# A minibinder on the strand edge of ribosomal protein L19

The binder covered an exposed strand edge, a neighbouring hydrophobic patch and two flanking loops on 50S ribosomal protein L19 from Carnobacterium.

Target sequence: MPNITASFEGILREKQVPLAKSIDEQKQTFYSGSFQLTPTKTLPFHVVFQSADGISDVEIVYSKLAMISNYQKKAELLELFNQLNEAETAYYRICLAGDGEVYLRLLTRTTNEVMPIYEMLITGSGIAQQIINKIEALLK

Starting binder: SLDIGFFVPEAFGDLPEEEQIKIQKEFFDMKGLEFDEDEEAFDLSPEEIDEYVEFLIEKYFGENR

Predicted complex (target, then binder):
């Protein structure tokens, strides 16, 4: 019976999702990849399992949805994010970091039955694309 | 479909845009396809997208699938 990360890797191989694996000093397992949006634009993401055994915390992050450098639109962006977080992001949340990065984040937990984690990852890619489109529309 | 993206290796996605374009041109040349780096979407069939992803996996994962 495969543990949590072995089970997740099995799904990645079956679905042909090419994620790079690394393990940190705290034994958290990172799976990193990119989502190709256009020929010139990719969206980086990672999935992190706190543990390979038992019950694990899981983090999914889609990074760099936008980089906000213009303070004039910040209030409008945060209002948009509040509206999207309320109704459109399901189990993810949109965050604006101090350096201006907009990212999409999920924190949850799993056993070694990790197909739902994969499904959440897939759903997140669609949500991220929708958010990027709405940010670009607002900033034009 | 042209409205739906696909997953690629992080090592490819982390490259500067110029390097990504070079890799993309390599694939298109190998397949005998015309490449337009200014297009907002790939002009590839679903089968060709699968081949492109496998090309990237081989280049950036090797036999680690």
């Amino acid at each position: 019976m495969p543990n949590i990360t072995a089970s997740f890797e099995g799904i990645l191989r079956e679905k042909q999702v090419p994620l790079a694996k690394s393990i940190d000093e705290q034994k958290q397992t990172f799976y990193s990849g990119s989502f190709q949006l256009t020929p010139t634009k990719t969206l980086p993401f990672h999935v992190v399992f706190q543990s390979a055994d038992g019950i694990s915390d899981v983090e999914i992050v889609y990074s760099k949805l936008a980089m906000i450098s213009n303070y004039q639109k910040k209030a409008e962006l945060l209002e948009l994010f509040n509206q999207l977080n309320e109704a459109e992001t399901a189990y993810y949340r949109i965050c604006l970091a101090g350096d201006g990065e907009v990212y999409l984040r999920l924190l949850t937990r799993t056993t070694n039955e990790v197909m739902p984690i994969y499904e959440m990852l897939i759903t997140g890619s669609g949500i991220a694309q929708q958010i990027i489109n709405k940010i670009e529309a607002l900033l034009k | 479909s042209l409205d739906i993206g696909f997953f690629v290796p992080e090592a490819f996605g982390d490259l500067p845009e110029e390097e990504q374009i070079k890799i993309q041109k390599e694939f298109f040349d190998m397949k005998g396809l015309e490449f337009d780096e200014d297009e907002e979407a790939f002009d590839l069939s679903p089968e060709e997208i699968d081949e492109y992803v496998e090309f990237l996996i081989e280049k950036y994962f090797g036999e680690n699938r």

All structures and outcomes were computed, with binding judged from modelled complexes rather than measured.

Binder Phe6 and Val8 formed backbone hydrogen bonds with target Gln36 and Ser34. Between them, Phe7 reached into the patch formed by target Val17, Phe35, Phe45 and Ile122. The binder's helices and loops met the target loops around Pro18 and Pro39.

## The paired strand and its surroundings

The first candidate combined F7L, A41G and F42L. Phe7 had occupied the hydrophobic patch, while in a binder loop Ala41 had grazed target Pro39 and Phe42 had rested on Gln36 and Pro39. Predicted binding was greatly reduced, and no reliable pose emerged. Leucine may have underfilled the patch, although that swap was not isolated.

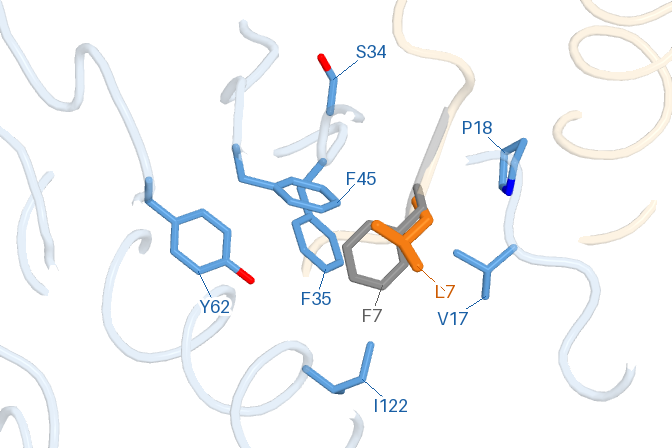
F7L beside target Val17, Phe35, Phe45 and Ile122, with the old side chain gray, the new one orange and target residues blue. Throughout, dashed lines are the polar contacts of just the one model drawn; some don't hold up in repeat predictions, and the text doesn't count them.

I57Y changed a third-helix residue lying against target Pro18, and R65S changed the last residue, which had no steady partner. Predicted binding was essentially unchanged, so the starting design stayed. Tyr57 still met target Pro18 and Ser65 brushed Gln16, but binder Pro9 lost its Pro18 contact.

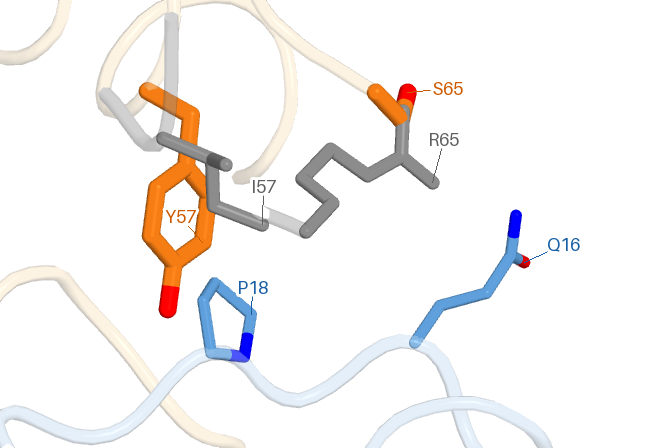
I57Y and R65S near target Gln16 and Pro18.

Next came F7Q, E10W and F42M, replacing the patch-filling Phe7, the first-helix glutamate on target Ser32 and Gly33, and the ring on target Gln36 and Pro39. Predicted affinity fell sharply. The binder could not be placed with confidence, plausibly because polar glutamine suited the hydrophobic patch poorly.

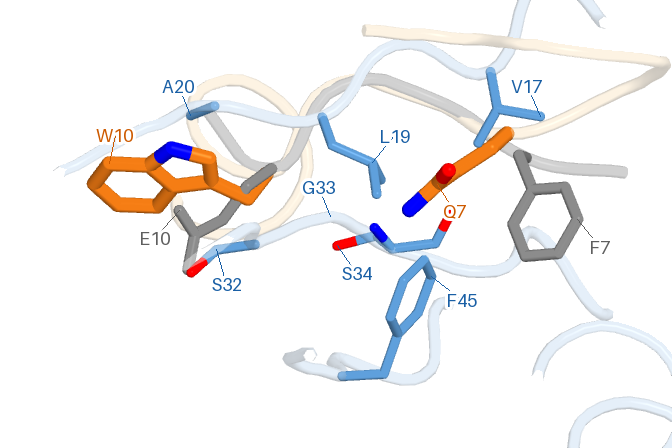
F7Q and E10W laid onto the earlier pose, near target Val17, Ser32, Gly33 and Phe45.

V8K and E10D altered the strand valine paired with target Ser34 and the glutamate over Ser32 and Gly33. Predicted binding was much reduced, with no dependable pose. Valine favors strand geometry, so lysine may have loosened the pairing, while aspartate offered less reach.

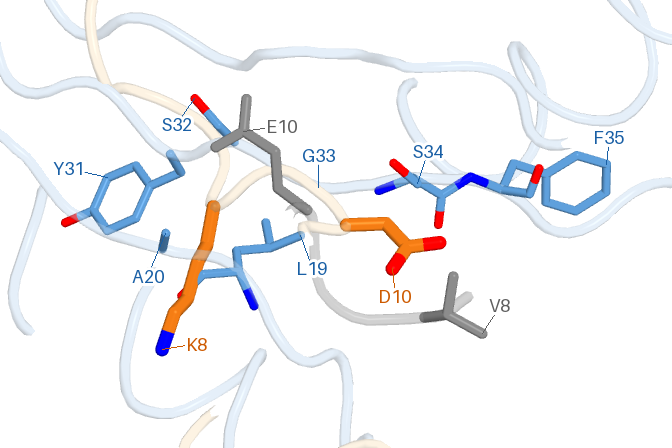
V8K and E10D laid onto the earlier pose, beside target Ser32, Gly33 and Ser34.

F12Y, at a first-helix residue grazing target Gln36, accompanied G62P, E63D and N64L at tail positions without steady contacts. Predicted affinity held level, and the swaps were not kept. Leu64 reached target Pro18 and binder Gln24 settled against Pro39, but binder Phe61 left Pro18 and Leu19, suggesting an even trade.

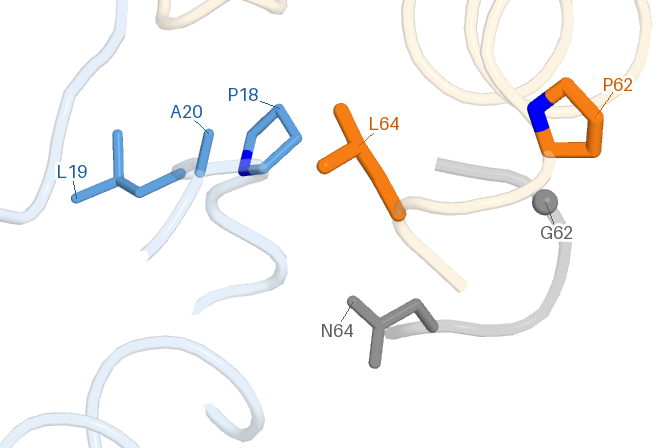
N64L and G62P near target Pro18, Leu19 and Ala20.

F6W, F7I and V8S rewrote the strand that had paired with target Gln36 and Ser34 and filled the patch. Predicted affinity fell steeply, and the pose became uncertain. Backbone pairing probably depended on suitable side chains to hold the strand in place.

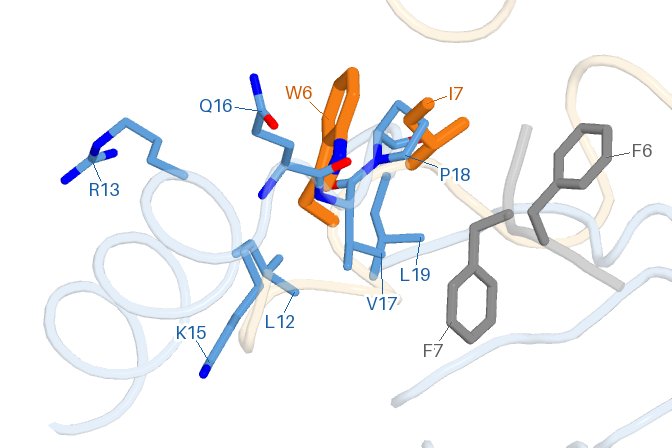
F7I and F6W laid onto the earlier pose, near target Gln16, Val17 and Pro18.

Another candidate joined F6Y and V8F, on the residues paired with target Gln36 and Ser34, to E39I and F42Y, on loop residues touching target Pro39. The result was a large reduction in predicted binding, without a convincing pose. Retaining binder Phe7 was not enough, perhaps because bulkier neighbours crowded the strand edge.

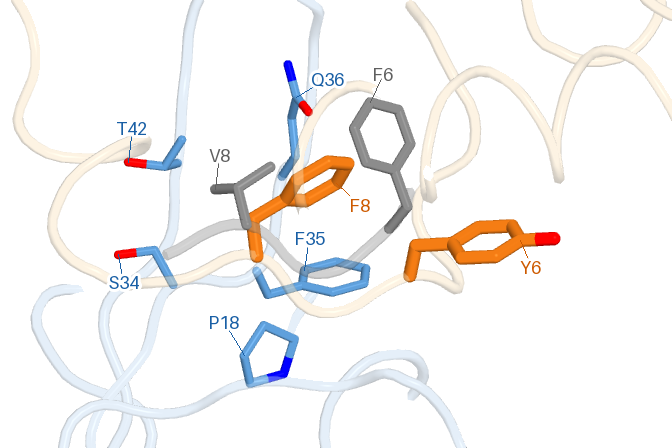
V8F and F6Y beside target Ser34, Phe35 and Gln36.

F6N and V8H changed the same paired residues, alongside E39W and Y52L, whose originals had skimmed target Pro39 and Gln36, respectively. Predicted binding was strongly reduced, and placement was unreliable. The more polar strand may have lost both packing and shape.

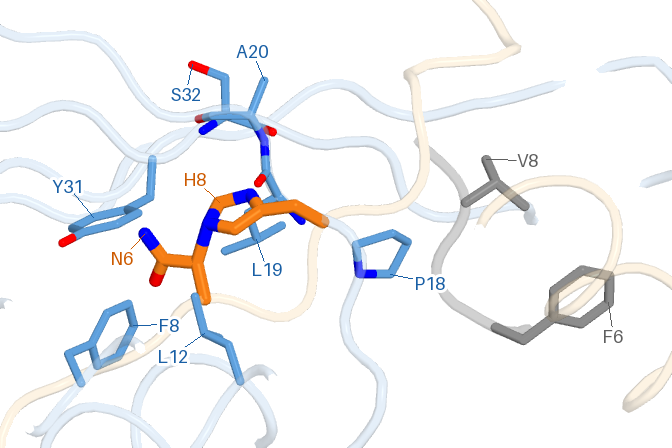
F6N and V8H laid onto the earlier pose, near target Pro18, Leu19 and Ser32.

F7M and V8S, at the patch and target Ser34, came with E40T and F42L. Glu40 had lightly touched target Thr38 and Pro39, and Phe42 had covered Gln36 and Pro39. Predicted affinity fell, again without a trustworthy pose. Flexible, nonpolar methionine may have replaced the Phe7 ring only in part.

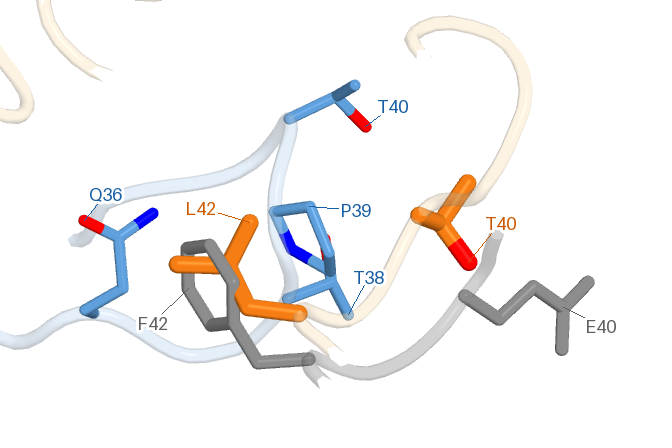
E40T and F42L laid onto the earlier pose, near target Gln36, Thr38 and Pro39.

F7N, V8Q and Y52T replaced the residues on the patch, on target Ser34 and at the fringe of target Gln36. Predicted binding dropped far below that of the starting design. No clear pose formed, consistent with the strand needing nonpolar side chains.

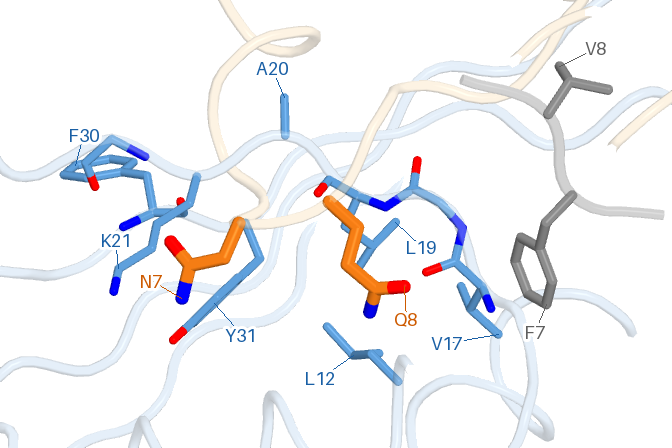
F7N and V8Q laid onto the earlier pose, near target Val17, Pro18 and Leu19.

## The flanking proline loops

E17V, F42L and N64Y were tried together. Glu17 in the binder's second helix had lain on target Thr40, Phe42 had covered Gln36 and Pro39, and Asn64 had lacked a steady partner. Predicted binding was greatly improved, making this the best design so far.

Binder Val17 kept target Thr40, Leu42 added Thr38, and Tyr64 spread over Pro18, Leu19 and Ala20 as binder Phe61 withdrew. Binder Glu10 and Gln24 gained hydrogen bonds to target Ser32 and Gln36. Closer packing on both flanks probably helped, since aromatic rings sit well on proline, but no single swap could be credited. The earlier losses involving F42L now seemed more likely due to its companions.

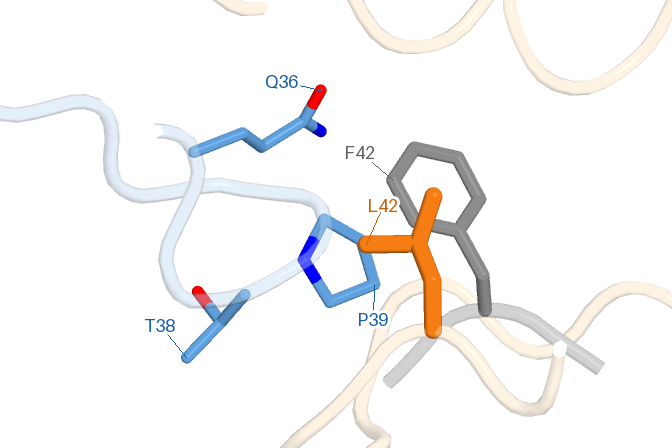
F42L beside target Gln36, Thr38 and Pro39.

On that background, E39A shortened a loop residue grazing target Thr38 and Pro39, and G62P replaced a tail glycine without steady contacts. Predicted affinity rose, and both swaps were carried forward. The contacts stayed the same and did not explain the gain, though proline may have steadied the tail.

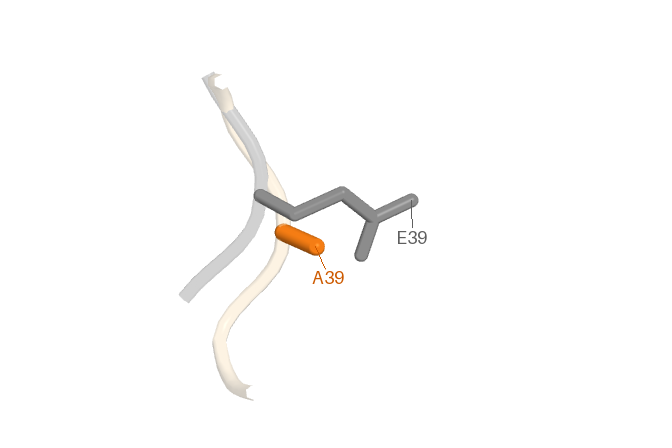
E39A, with no target residue close enough to be drawn.

I4V and I57V trimmed two isoleucines, the first skimming target Leu37, Gly126 and Gln129, the second resting on Pro18. Predicted binding was about unchanged, and neither was kept. Val4 only brushed Gly126 and Val57 only brushed Pro18, suggesting that the lost packing mattered little.

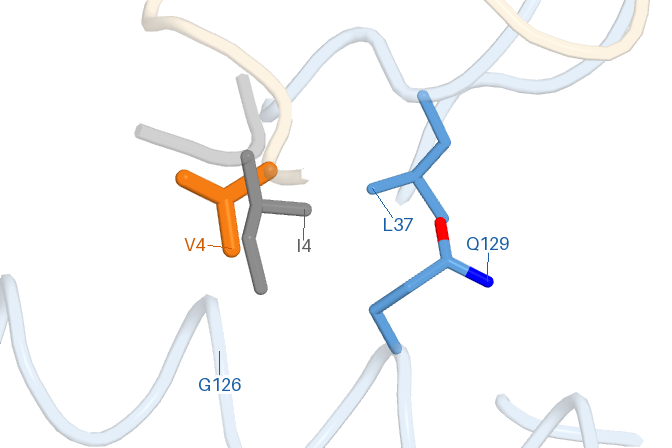
I4V near target Leu37, Gly126 and Gln129.

L2I, at a position without a steady partner, was paired with I21M, where the second helix leaned on target Pro39. Predicted affinity fell. Met21 reached both Pro39 and Thr40, so the contacts offered no clear explanation.

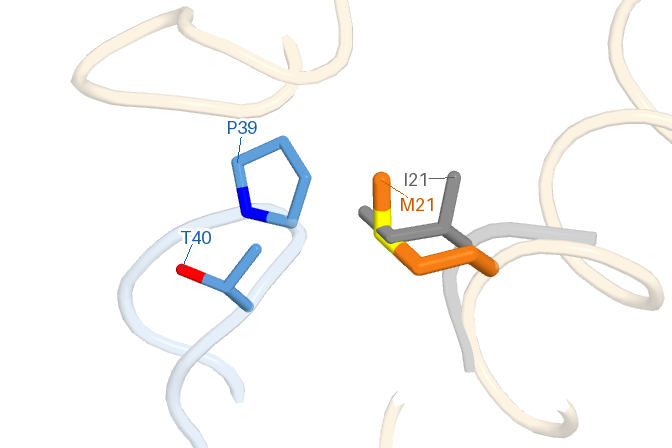
I21M beside target Pro39 and Thr40.

## The first helix and its neighbours

F7I and F12D removed two binder rings. Phe7 by then also touched target Pro18, Tyr118 and Leu121, while Phe12 lay on Thr42. Predicted binding was severely reduced, leaving no credible pose. Isoleucine probably could not span the patch, though the new charge may also have contributed.

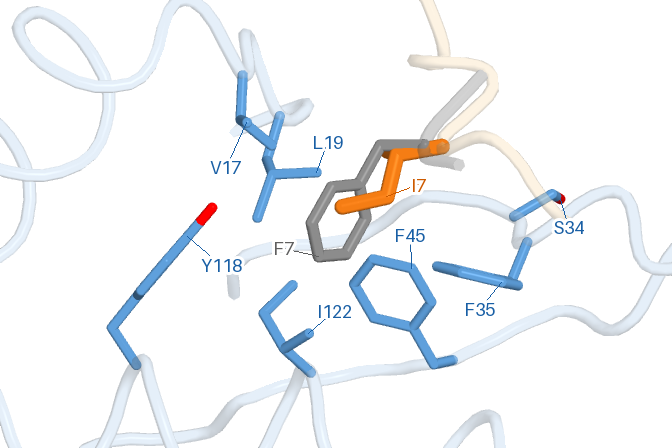
F7I among target Val17, Phe35, Phe45, Tyr118 and Ile122.

D3N, D14N and D43G removed aspartates without steady contacts, while F12Y altered the ring on target Thr42. Predicted binding was improved, and all four entered the best design so far. Tyr12 merely grazed target Gln36, which lost its packing with binder Val8 and hydrogen bonds with Gln24 and Tyr52. Contacts did not account for the gain; reducing the binder's considerable negative charge might have.

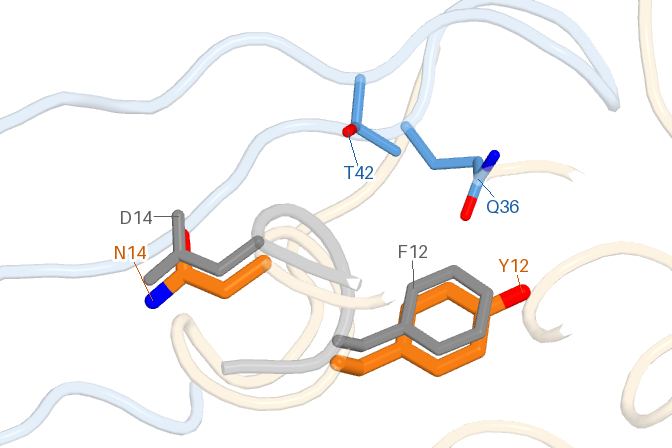
F12Y and D14N near target Gln36 and Thr42.

The next swaps were G13S, V17H and E40Y. Gly13 had skimmed target Ser34 and Thr42, binder Val17 had pressed on Thr40, and Glu40 had brushed Leu37 and Thr38. Predicted affinity fell. Ser13 hydrogen-bonded to target Ser34 and Tyr40 lay against Thr38 and Gln129, but His17 scarcely reached Thr40 and binder Ile21 lost it. Uncovering Thr40 may have outweighed the additions.

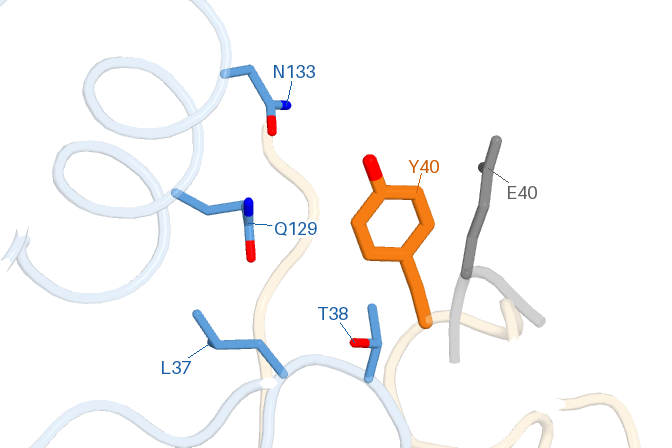
E40Y near target Leu37, Thr38 and Gln129.

P9Y and Y12S replaced the loop proline on target Pro18 and the tyrosine grazing Gln36. A large fall in predicted affinity followed, with no settled pose. Proline's rigidity may have been needed between the binder's strand and first helix.

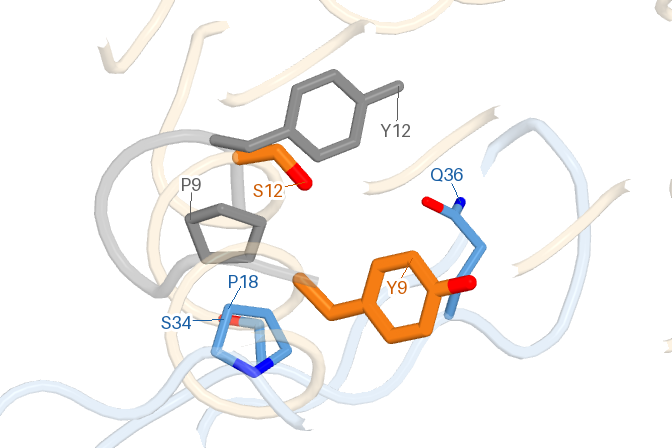
P9Y and Y12S laid onto the earlier pose, near target Pro18, Ser34 and Gln36.

E10L, G13T and E37V changed the glutamate hydrogen-bonded to target Ser32, the glycine near Ser34 and Thr42, and a loop residue skimming Pro39 and Thr40. Predicted binding was effectively unchanged, and the swaps were dropped. Leu10 kept its packing without the hydrogen bond, Thr13 nestled against target Ser34 and Thr42, and binder Ile21 lost Pro39. Gains and losses apparently balanced.

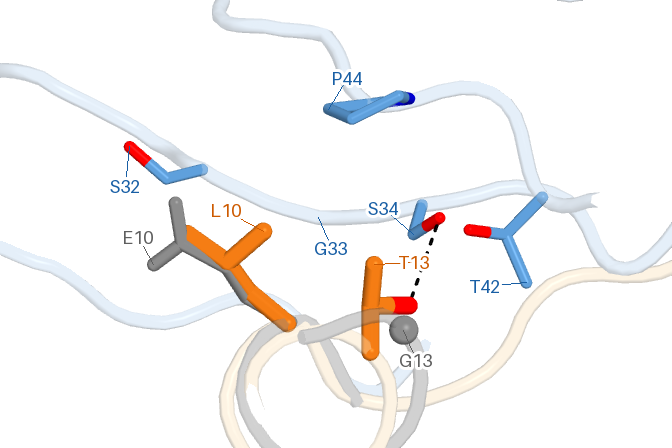
E10L and G13T beside target Ser32, Gly33, Ser34 and Thr42.

## The whole interface

The best design overall carried D3N, F12Y, D14N, E17V, E39A, F42L, D43G, G62P and N64Y. Its interface was confidently modelled, and predicted binding was greatly improved over the start.

Final binder: SLNIGFFVPEAYGNLPVEEQIKIQKEFFDMKGLEFDEDAEALGLSPEEIDEYVEFLIEKYFPEYR

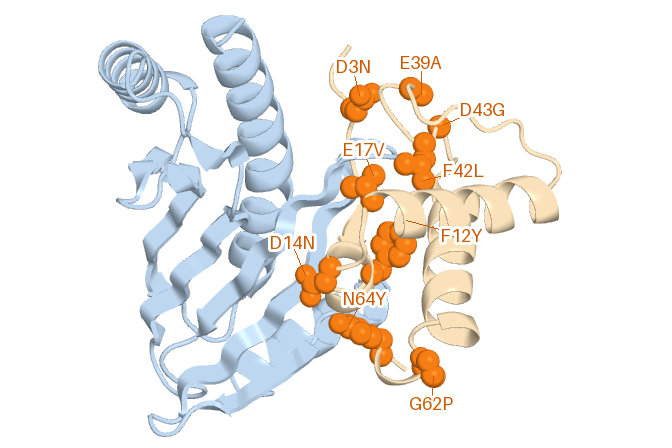
The final complex, with the target pale blue, the binder pale orange and side chains that differ from the start as orange spheres.

The predictions favored a nonpolar binder strand, with Phe6 and Val8 paired to target Gln36 and Ser34, Phe7 filling the hydrophobic patch, and Pro9 following them. Every candidate that altered this stretch reduced predicted binding, although each carried several swaps. Polar, smaller or bulkier replacements there were the main thing to avoid.

On the flanks, the predictions favored aliphatic side chains at binder positions 17, 21 and 42 around target Thr38, Pro39 and Thr40, with binder Gln24 hydrogen-bonded to the Pro39 backbone and Tyr64 against target Pro18. Fewer acidic residues at the rim also accompanied predicted gains, whereas extra contacts alone did not guarantee one.